# Engineering a nanobody against a DUF1942 protein

The target is a DUF1942 domain-containing protein from Gordonia paraffinivorans: MATAKAASDPVYVNYEGDWAGYVTLNGASLNSREMTVDVTIQATKGRIPVNPLYFIAKAPDGTTYEYSWTGDSTLHSGELPAGQKTRGTVVLDVAGGPEPNQVIYEGPLGEQLASWTIRWKKAAPKTTPERSAPFGSTGS

The starting binder is a nanobody (VHH): EVQLVESGGGVVQPGGSLRLSCVASRIGYLLLAVAWYRQTPGNQRDWLATILRYGSTKYADSVKGRFTVSRDNAKNTVYLQMNSLRPEDTALYYCRDFRYDYWGQGTLVTVSS

The two are predicted to dock like this:
């Protein structure tokens, strides 16, 4: 299992003036079958349509991973009005594919609204200290 | 309001095949995650299959191996390929986009000798 610890800053997103807010990638974990991303969404304008399906991952070769049918995602779908925030996990199915290195938050039409580059830290052998790396992030 | 439009239903012999199509009625409405259901008179709609934006699928046990859901994003269309049809597959078939609670009029499939 590999982990990546919290991103340092929220990413601002604005969907065509209809809604806006901040998305934070708090952390992620990876095993051979599943990638779990922990996110916070905070709405500042309008109503954000929250749905775990809007989060995907990619590997460097372009392989795309999406929502796991068997994972225990906790990010609930629904509208998030301005002034409110929600936090939950999205579990993505990565079984059989190359290691992902990117998380993408998409809009309803597949637009990239934010992305984060993931640098995984593997579980250390019992003799080696482990060191976290911060996430890189981009926004629209 | 956006409506989904199912097509491709008809009358077919047992063992035959049909391909159903699902499109949105409004230009610019992109199908996100689409499920197929069927309904016989006097019964609730039964879930059959779902396809997600990037092609991940899930099927009800009753149709695994016989039905295949697929999508063509260039045409913004979702399909249900139904093979080895049986009389008990006779029903009104619907598609639904998980993002919104939209139902179409359905397309009738009749399997009879």
């Amino acid at each position: 299992m590999a982990t990546a610890k919290a991103a340092s800053d929220p990413v601002y997103v604005n969907y065509e003036g209809d809604w806006a807010g901040y998305v934070t990638l708090n952390g992620a974990s990876l095993n051979s079958r599943e990638m779990t991303v922990d996110v916070t969404i905070q709405a500042t304008k309008g109503r954000i349509p929250v749905n775990p399906l809007y989060f995907i991952a990619k590997a460097p070769d372009g392989t795309t991973y999406e929502y796991s049918w068997t994972g225990d995602s906790t990010l609930h779908s629904g509208e998030l009005p301005a002034g409110q925030k929600t936090r939950g996990t999205v579990v993505l199915d990565v079984a059989g594919g190359p290691e992902p290195n990117q998380v993408i938050y998409e809009g309803p039409l597949g637009e990239q609204l934010a992305s984060w580059t993931i640098r995984w830290k593997k579980a250390a052998p019992k003799t080696t200290p482990e060191r976290s790396a911060p996430f890189g992030s981009t926004g629209s | 309001e956006v409506q989904l439009v199912e097509s491709g239903g008809g009358v077919v012999q047992p063992g035959g095949s049909l391909r159903l199509s699902c499109v949105a009625s409004r230009i610019g409405y992109l199908l996100l995650a689409v499920a197929w259901y069927r309904q016989t008179p006097g019964n609730q709609r039964d879930w059959l299959a779902t396809i997600l934006r990037y092609g991940s699928t899930k099927y009800a046990d009753s149709v695994k191996g016989r039905f295949t859901v697929s999508r063509d994003n260039a045409k913004n269309t979702v399909y249900l390929q139904m093979n080895s049809l049986r009389p008990e597959d006779t029903a009104l078939y619907y598609c639904r986009d998980f993002r919104y609670d939209y139902w179409g009029q359905g397309t009738l499939v009749t399997v009879s000798s």

The site combines a helical patch of the target (L53, Y54), strand residues (I56, T64, E106) and loops around E66 to W69 and G107 to L109. The binder's CDR2 runs along the first loop, while CDR1 and CDR3 reach the second. Numbering is sequential along each chain, with no antibody scheme, and both chains have a Y54.

Nothing here has been assayed; all structures and effects on binding are model predictions. Each design is made from the best so far, called the parent sequence, and compared with it.

## CDR2 along the target's E66 loop

The first design is S56->H/T57->F. Binder S56 lies against target E66 and hydrogen-bonds to it and to target W69, while the backbone of binder T57 also bonds to W69. The variant is dropped, as it is predicted to bind the target far worse. No reliable complex emerges. Two bulky rings may crowd this close approach, but neither edit can be blamed alone.

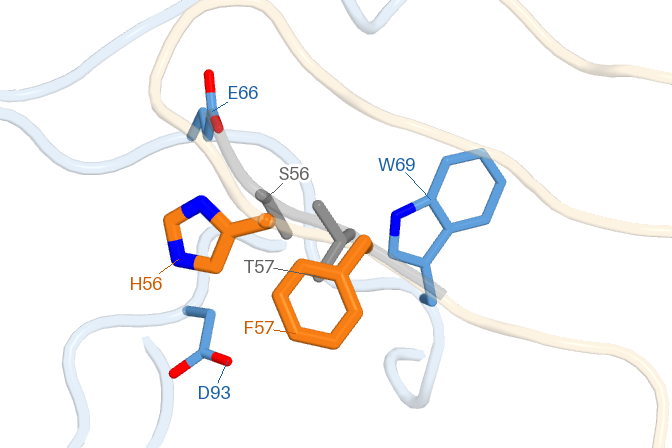
S56->H/T57->F beside target E66, W69 and D93, with old side chains in gray, new ones in orange and target residues in blue. These views use one predicted model apiece and draw its polar contacts as dashes; the text goes by what most predictions agree on, which may be fewer bonds.

S56->R/K58->N replaces the same serine along with binder K58, which rests against target W69. Compared with the parent sequence, it is predicted to reduce affinity sharply, and the binder's position becomes uncertain. Net charge is unchanged, so the likelier costs are extra bulk at 56 or the loss of lysine's long chain beside the indole.

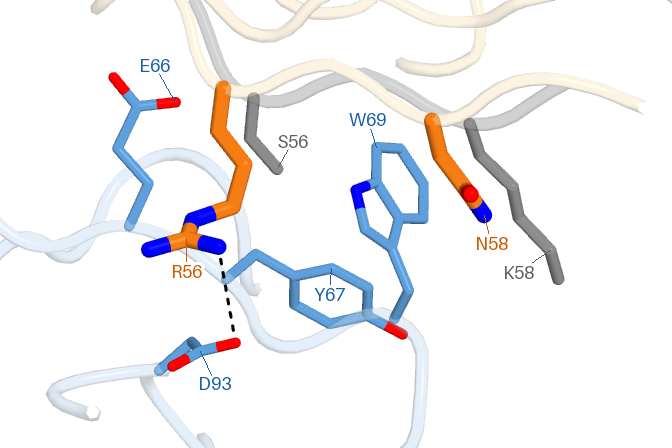
S56->R/K58->N with target E66, Y67, W69 and D93.

## CDR1 at the helical patch

L32->R changes a binder leucine that touches target Y54. The edit leaves the binder's predicted hold tighter, and this design becomes the parent sequence. R32 still meets target Y54, and it adds a salt bridge to target E106 and hydrogen bonds to the backbone of target L53 and G107. Binder F98 also gains contact with target Y54, while binder R53 loses its bonds to the backbone of target G107 and P108. Arginine probably suits this spot because its hydrocarbon stem can stand in for leucine while its charged tip reaches polar partners.

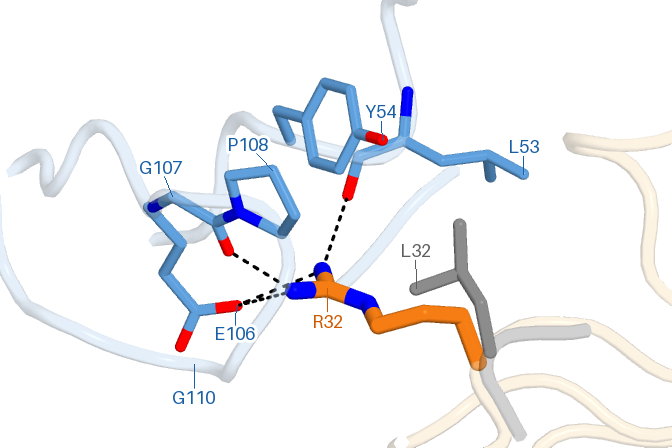
L32->R among target L53, Y54, E106, G107, P108 and G110.

R32->S puts a short polar side chain in place of that arginine, with its salt bridge, hydrogen bonds and ring contact. The variant is expected to bind far worse and is discarded. S32 makes no lasting contact, and binder F98 parts from target N51, L53 and Y54, although binder R99 gains a contact with target P108. Polarity alone seems insufficient: the side chain must be long enough to reach the target.

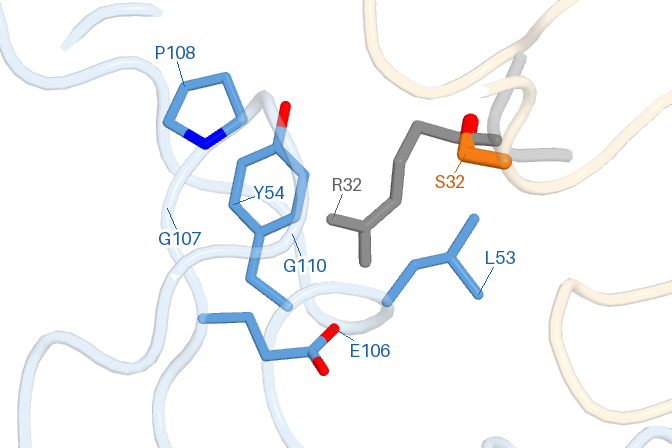
R32->S among target L53, Y54, E106, G107, P108 and G110.

## The middle of CDR2

L52->G removes a binder side chain nestled among target L53, E66, Y67 and W69. Relative to the parent sequence, it is predicted to lower affinity greatly. The model cannot settle on a bound arrangement. Glycine plausibly leaves a hollow between the chains and makes CDR2 more flexible.

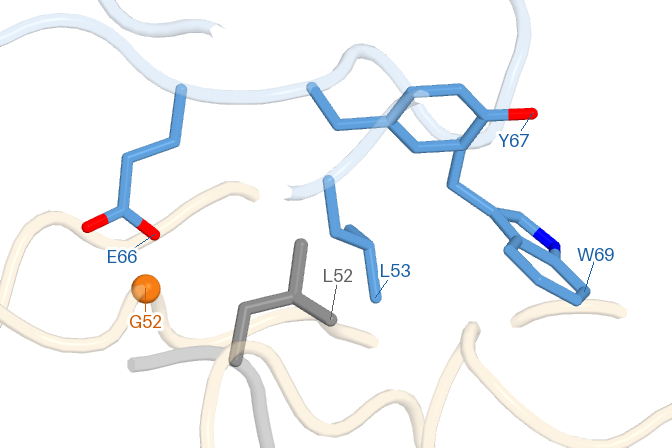
L52->G facing target L53, E66, Y67 and W69.

Y54->H alters the binder tyrosine that lies across target I56, T64, E66 and E106, hydrogen-bonding to E106 and, through its own backbone, to E66. The edit leaves the modelled hold much looser, with no dependable placement. Histidine's smaller, more polar ring probably cannot both cover this surface and reach the carboxylate.

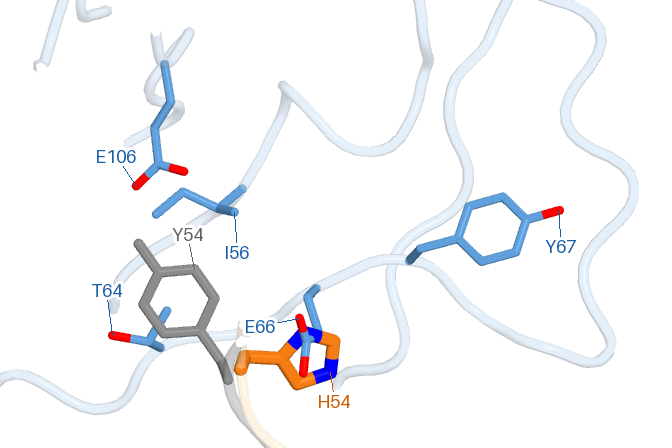
Y54->H laid onto the parent's pose, with target I56, T64, E66, Y67 and E106.

S56->W changes only the binder serine that bonds to target E66 and W69. This variant is set aside, with far worse predicted binding. Its contacts cannot be read with confidence, but as a single edit it shows that position 56 is sensitive in its own right. There is probably too little room for an indole where the binder's backbone meets the target.

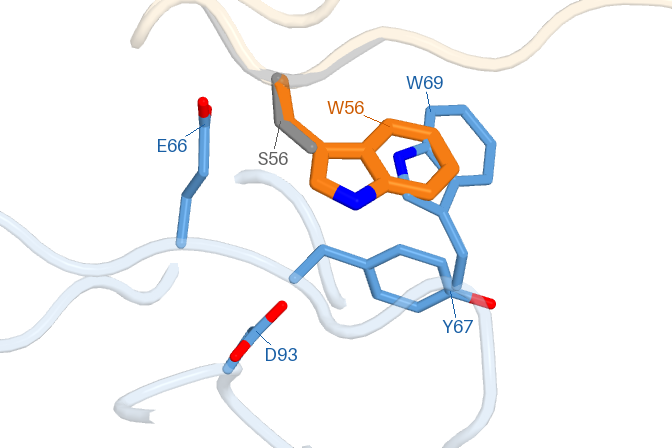
S56->W laid onto the parent's pose, with target E66, Y67, W69 and D93.

## Around the target's W69

T50->W enlarges a binder threonine that touches target W69. Compared with the parent sequence, it is predicted to enhance affinity, and W50 is carried forward alongside R32. The new ring also lies against target W69, and binder R32 picks up a contact with target P108. The likely benefit is a broader nonpolar surface against the target's tryptophan than threonine can offer.

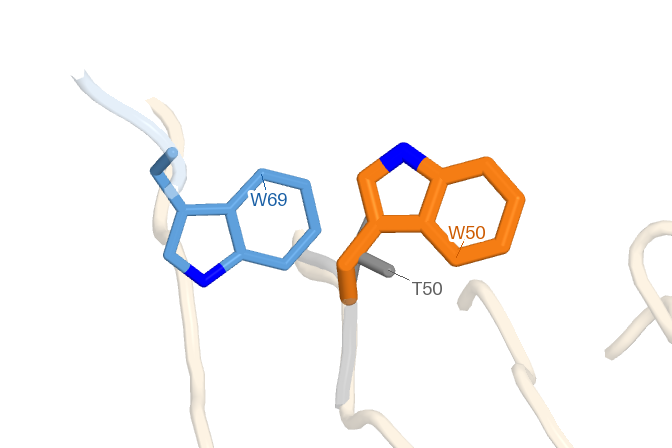
T50->W next to target W69.

L52->G is now made with W50 present, again removing the leucine that meets target L53, E66, Y67 and W69. The computed hold is much looser, and no well-defined complex forms. The larger neighbour at 50 apparently does not make up for the missing leucine in this parent sequence.

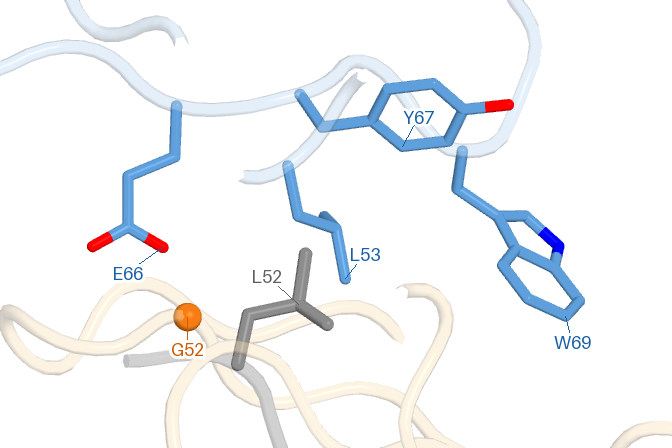
L52->G with target L53, E66, Y67 and W69.

S56->A/T57->I strips the hydroxyls from two binder residues that hydrogen-bond to the target's E66 loop, T57 doing so through its backbone. The variant is dropped for far weaker predicted binding, and its docking is unresolved. Alanine is small, so crowding at 56 cannot explain every loss there. The serine hydroxyl may matter, or isoleucine may disturb the backbone at 57.

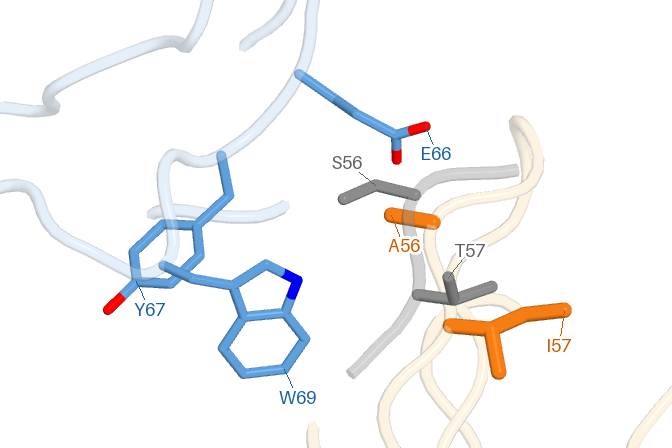
S56->A/T57->I beside target E66, Y67 and W69.

## The CDR2 turn and its flank

Y54->F keeps the binder's ring, which covers target I56, T64, E66 and E106, and removes only the hydroxyl that can bond to E106. Against the parent sequence, it is predicted to reduce affinity severely. The model finds no trustworthy binding geometry. Since so little else changes, the hydrogen bond to target E106 is probably a major part of what tyrosine contributes.

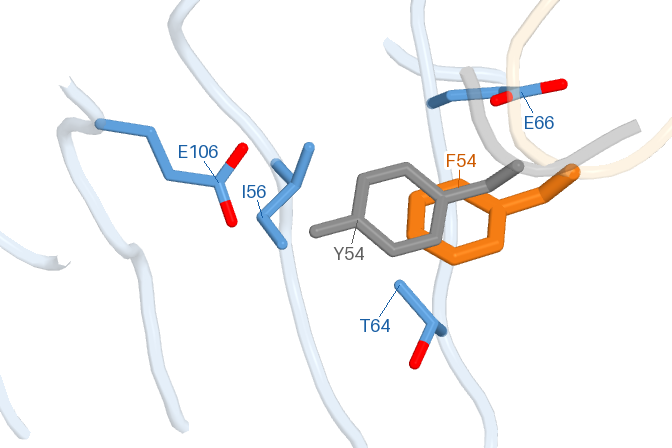
Y54->F against target I56, T64, E66 and E106.

S56->P/K58->V replaces the binder serine bonded to target E66 and W69 and the lysine lying along W69. The edits leave the expected hold far looser, with the binder's orientation in doubt. Proline has no backbone NH to donate, and valine has less reach than lysine, so either could be responsible.

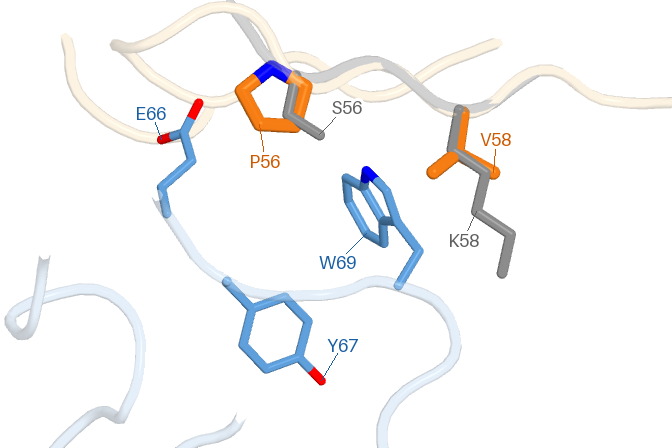
S56->P/K58->V laid onto the parent's pose, with target E66, Y67 and W69.

## Across CDR1 and CDR2

L30->E/T57->L changes binder L30, which touches target L109, and binder T57, whose backbone bonds to target W69. The variant is predicted to bind far worse and is not kept. No clear bound structure results. A carboxylate is a poor partner for leucine, which may explain the loss, but the edit at 57 could contribute too.

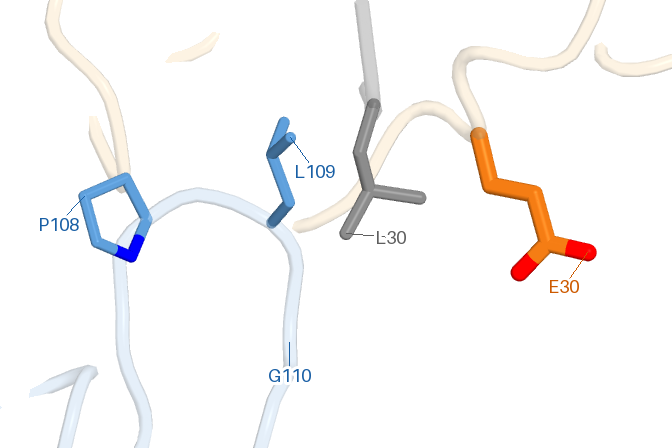
The L30->E edit near target P108, L109 and G110.

R32->L/L52->G gives up the binder arginine that engages target L53, Y54, E106, G107 and P108, together with the leucine among target L53, E66, Y67 and W69. Compared with the parent sequence, the pair is predicted to enhance affinity, and both edits are carried forward with W50.

The binder shifts on the target. L32 now rests against target L53 and Y54, while G52 only grazes target E66. Binder A33 and W50 gain contact with target L53, and binder framework residue W47 reaches target W69. In exchange, binder S56 and T57 lose their hydrogen bonds to W69, and binder F98 no longer lies against target N51.

Twice, L52->G alone is a large predicted loss, so its effect depends on position 32. One reading is that arginine's polar bonds tie the binder to the old pose, whereas leucine lets it move and close the gap left by glycine.

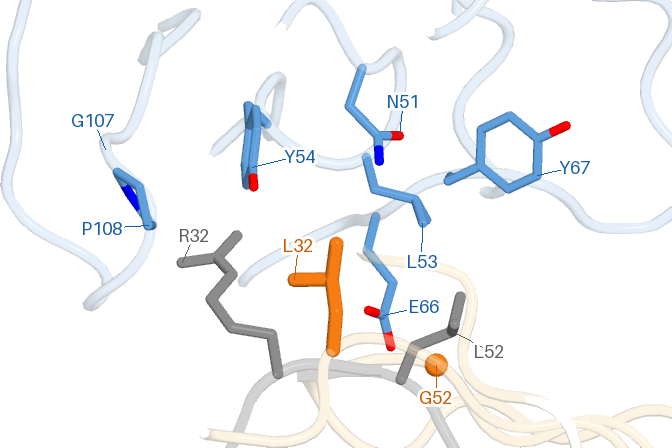
R32->L/L52->G with target N51, L53, Y54, E66, Y67, G107 and P108.

## The strand surface around the target's E106

Y54->Q replaces the binder tyrosine, which in the shifted pose still covers target I56 and T64 and bonds to E66 and E106. The edit leaves the predicted hold much looser than that of the parent sequence, and the complex is poorly defined. Glutamine can form hydrogen bonds, but it probably lacks the reach and flat surface needed here.

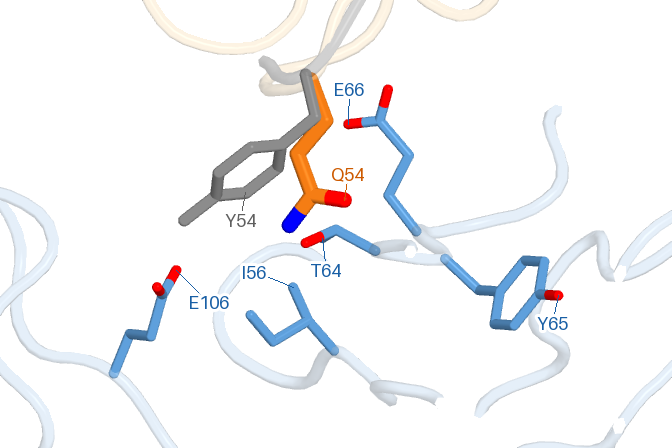
Y54->Q laid onto the parent's pose, with target I56, T64, Y65, E66 and E106.

Y54->E puts an acid in place of the same ring, next to target E66 and E106. The variant is dropped, with far worse computed binding and no credible placement. Charge repulsion may add to the cost, although the losses with histidine, phenylalanine and glutamine suggest a broader need for ring and hydroxyl together.

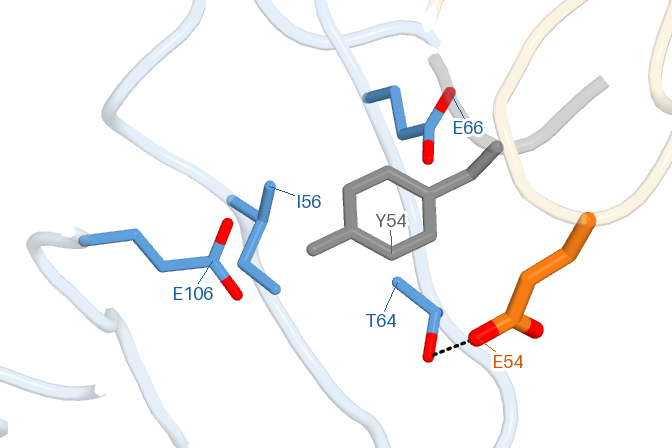
Y54->E against target I56, T64, E66 and E106.

## The whole interface

The best design is the one produced by R32->L/L52->G: EVQLVESGGGVVQPGGSLRLSCVASRIGYLLLAVAWYRQTPGNQRDWLAWIGRYGSTKYADSVKGRFTVSRDNAKNTVYLQMNSLRPEDTALYYCRDFRYDYWGQGTLVTVSS

Because position 32 returns to leucine, it differs from the start only by T50->W/L52->G. It is predicted to bind far better than the starting nanobody, and its interface is modelled with confidence.

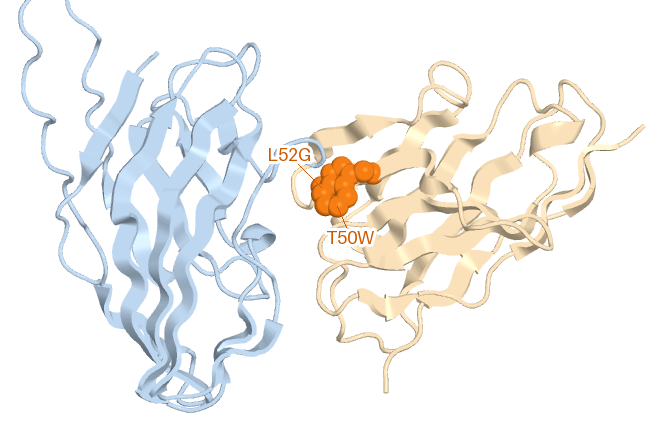
The final complex, with the target in pale blue, the binder in pale orange and side chains that differ from the start as orange spheres.

The predictions favor a binder whose CDR2 carries the interface. Binder residues 53 to 56 offer backbone hydrogen bonds to target E66, R53 pairs with target E106, and Y54 supplies both a ring for the strand surface and a hydroxyl for E106. Every replacement of that tyrosine fares badly, as does every design that changes the small, polar S56.

They also favor nonpolar cover for target L53 and W69. Binder W50 touches both, with L32 and A33 beside the leucine and W47, K58 and F98 around the tryptophan. Binder K58 also forms a salt bridge with target D93, while binder L30 and R99 meet target L109 and P108, respectively. Binder L30, T57 and K58 are best retained, though they are changed only in paired edits.

Binder positions 32 and 52 should be chosen together. The predictions favor arginine at 32 when 52 is leucine, and, with W50 present, they prefer leucine at 32 with glycine at 52. They argue against serine at 32 and against combining R32 with G52.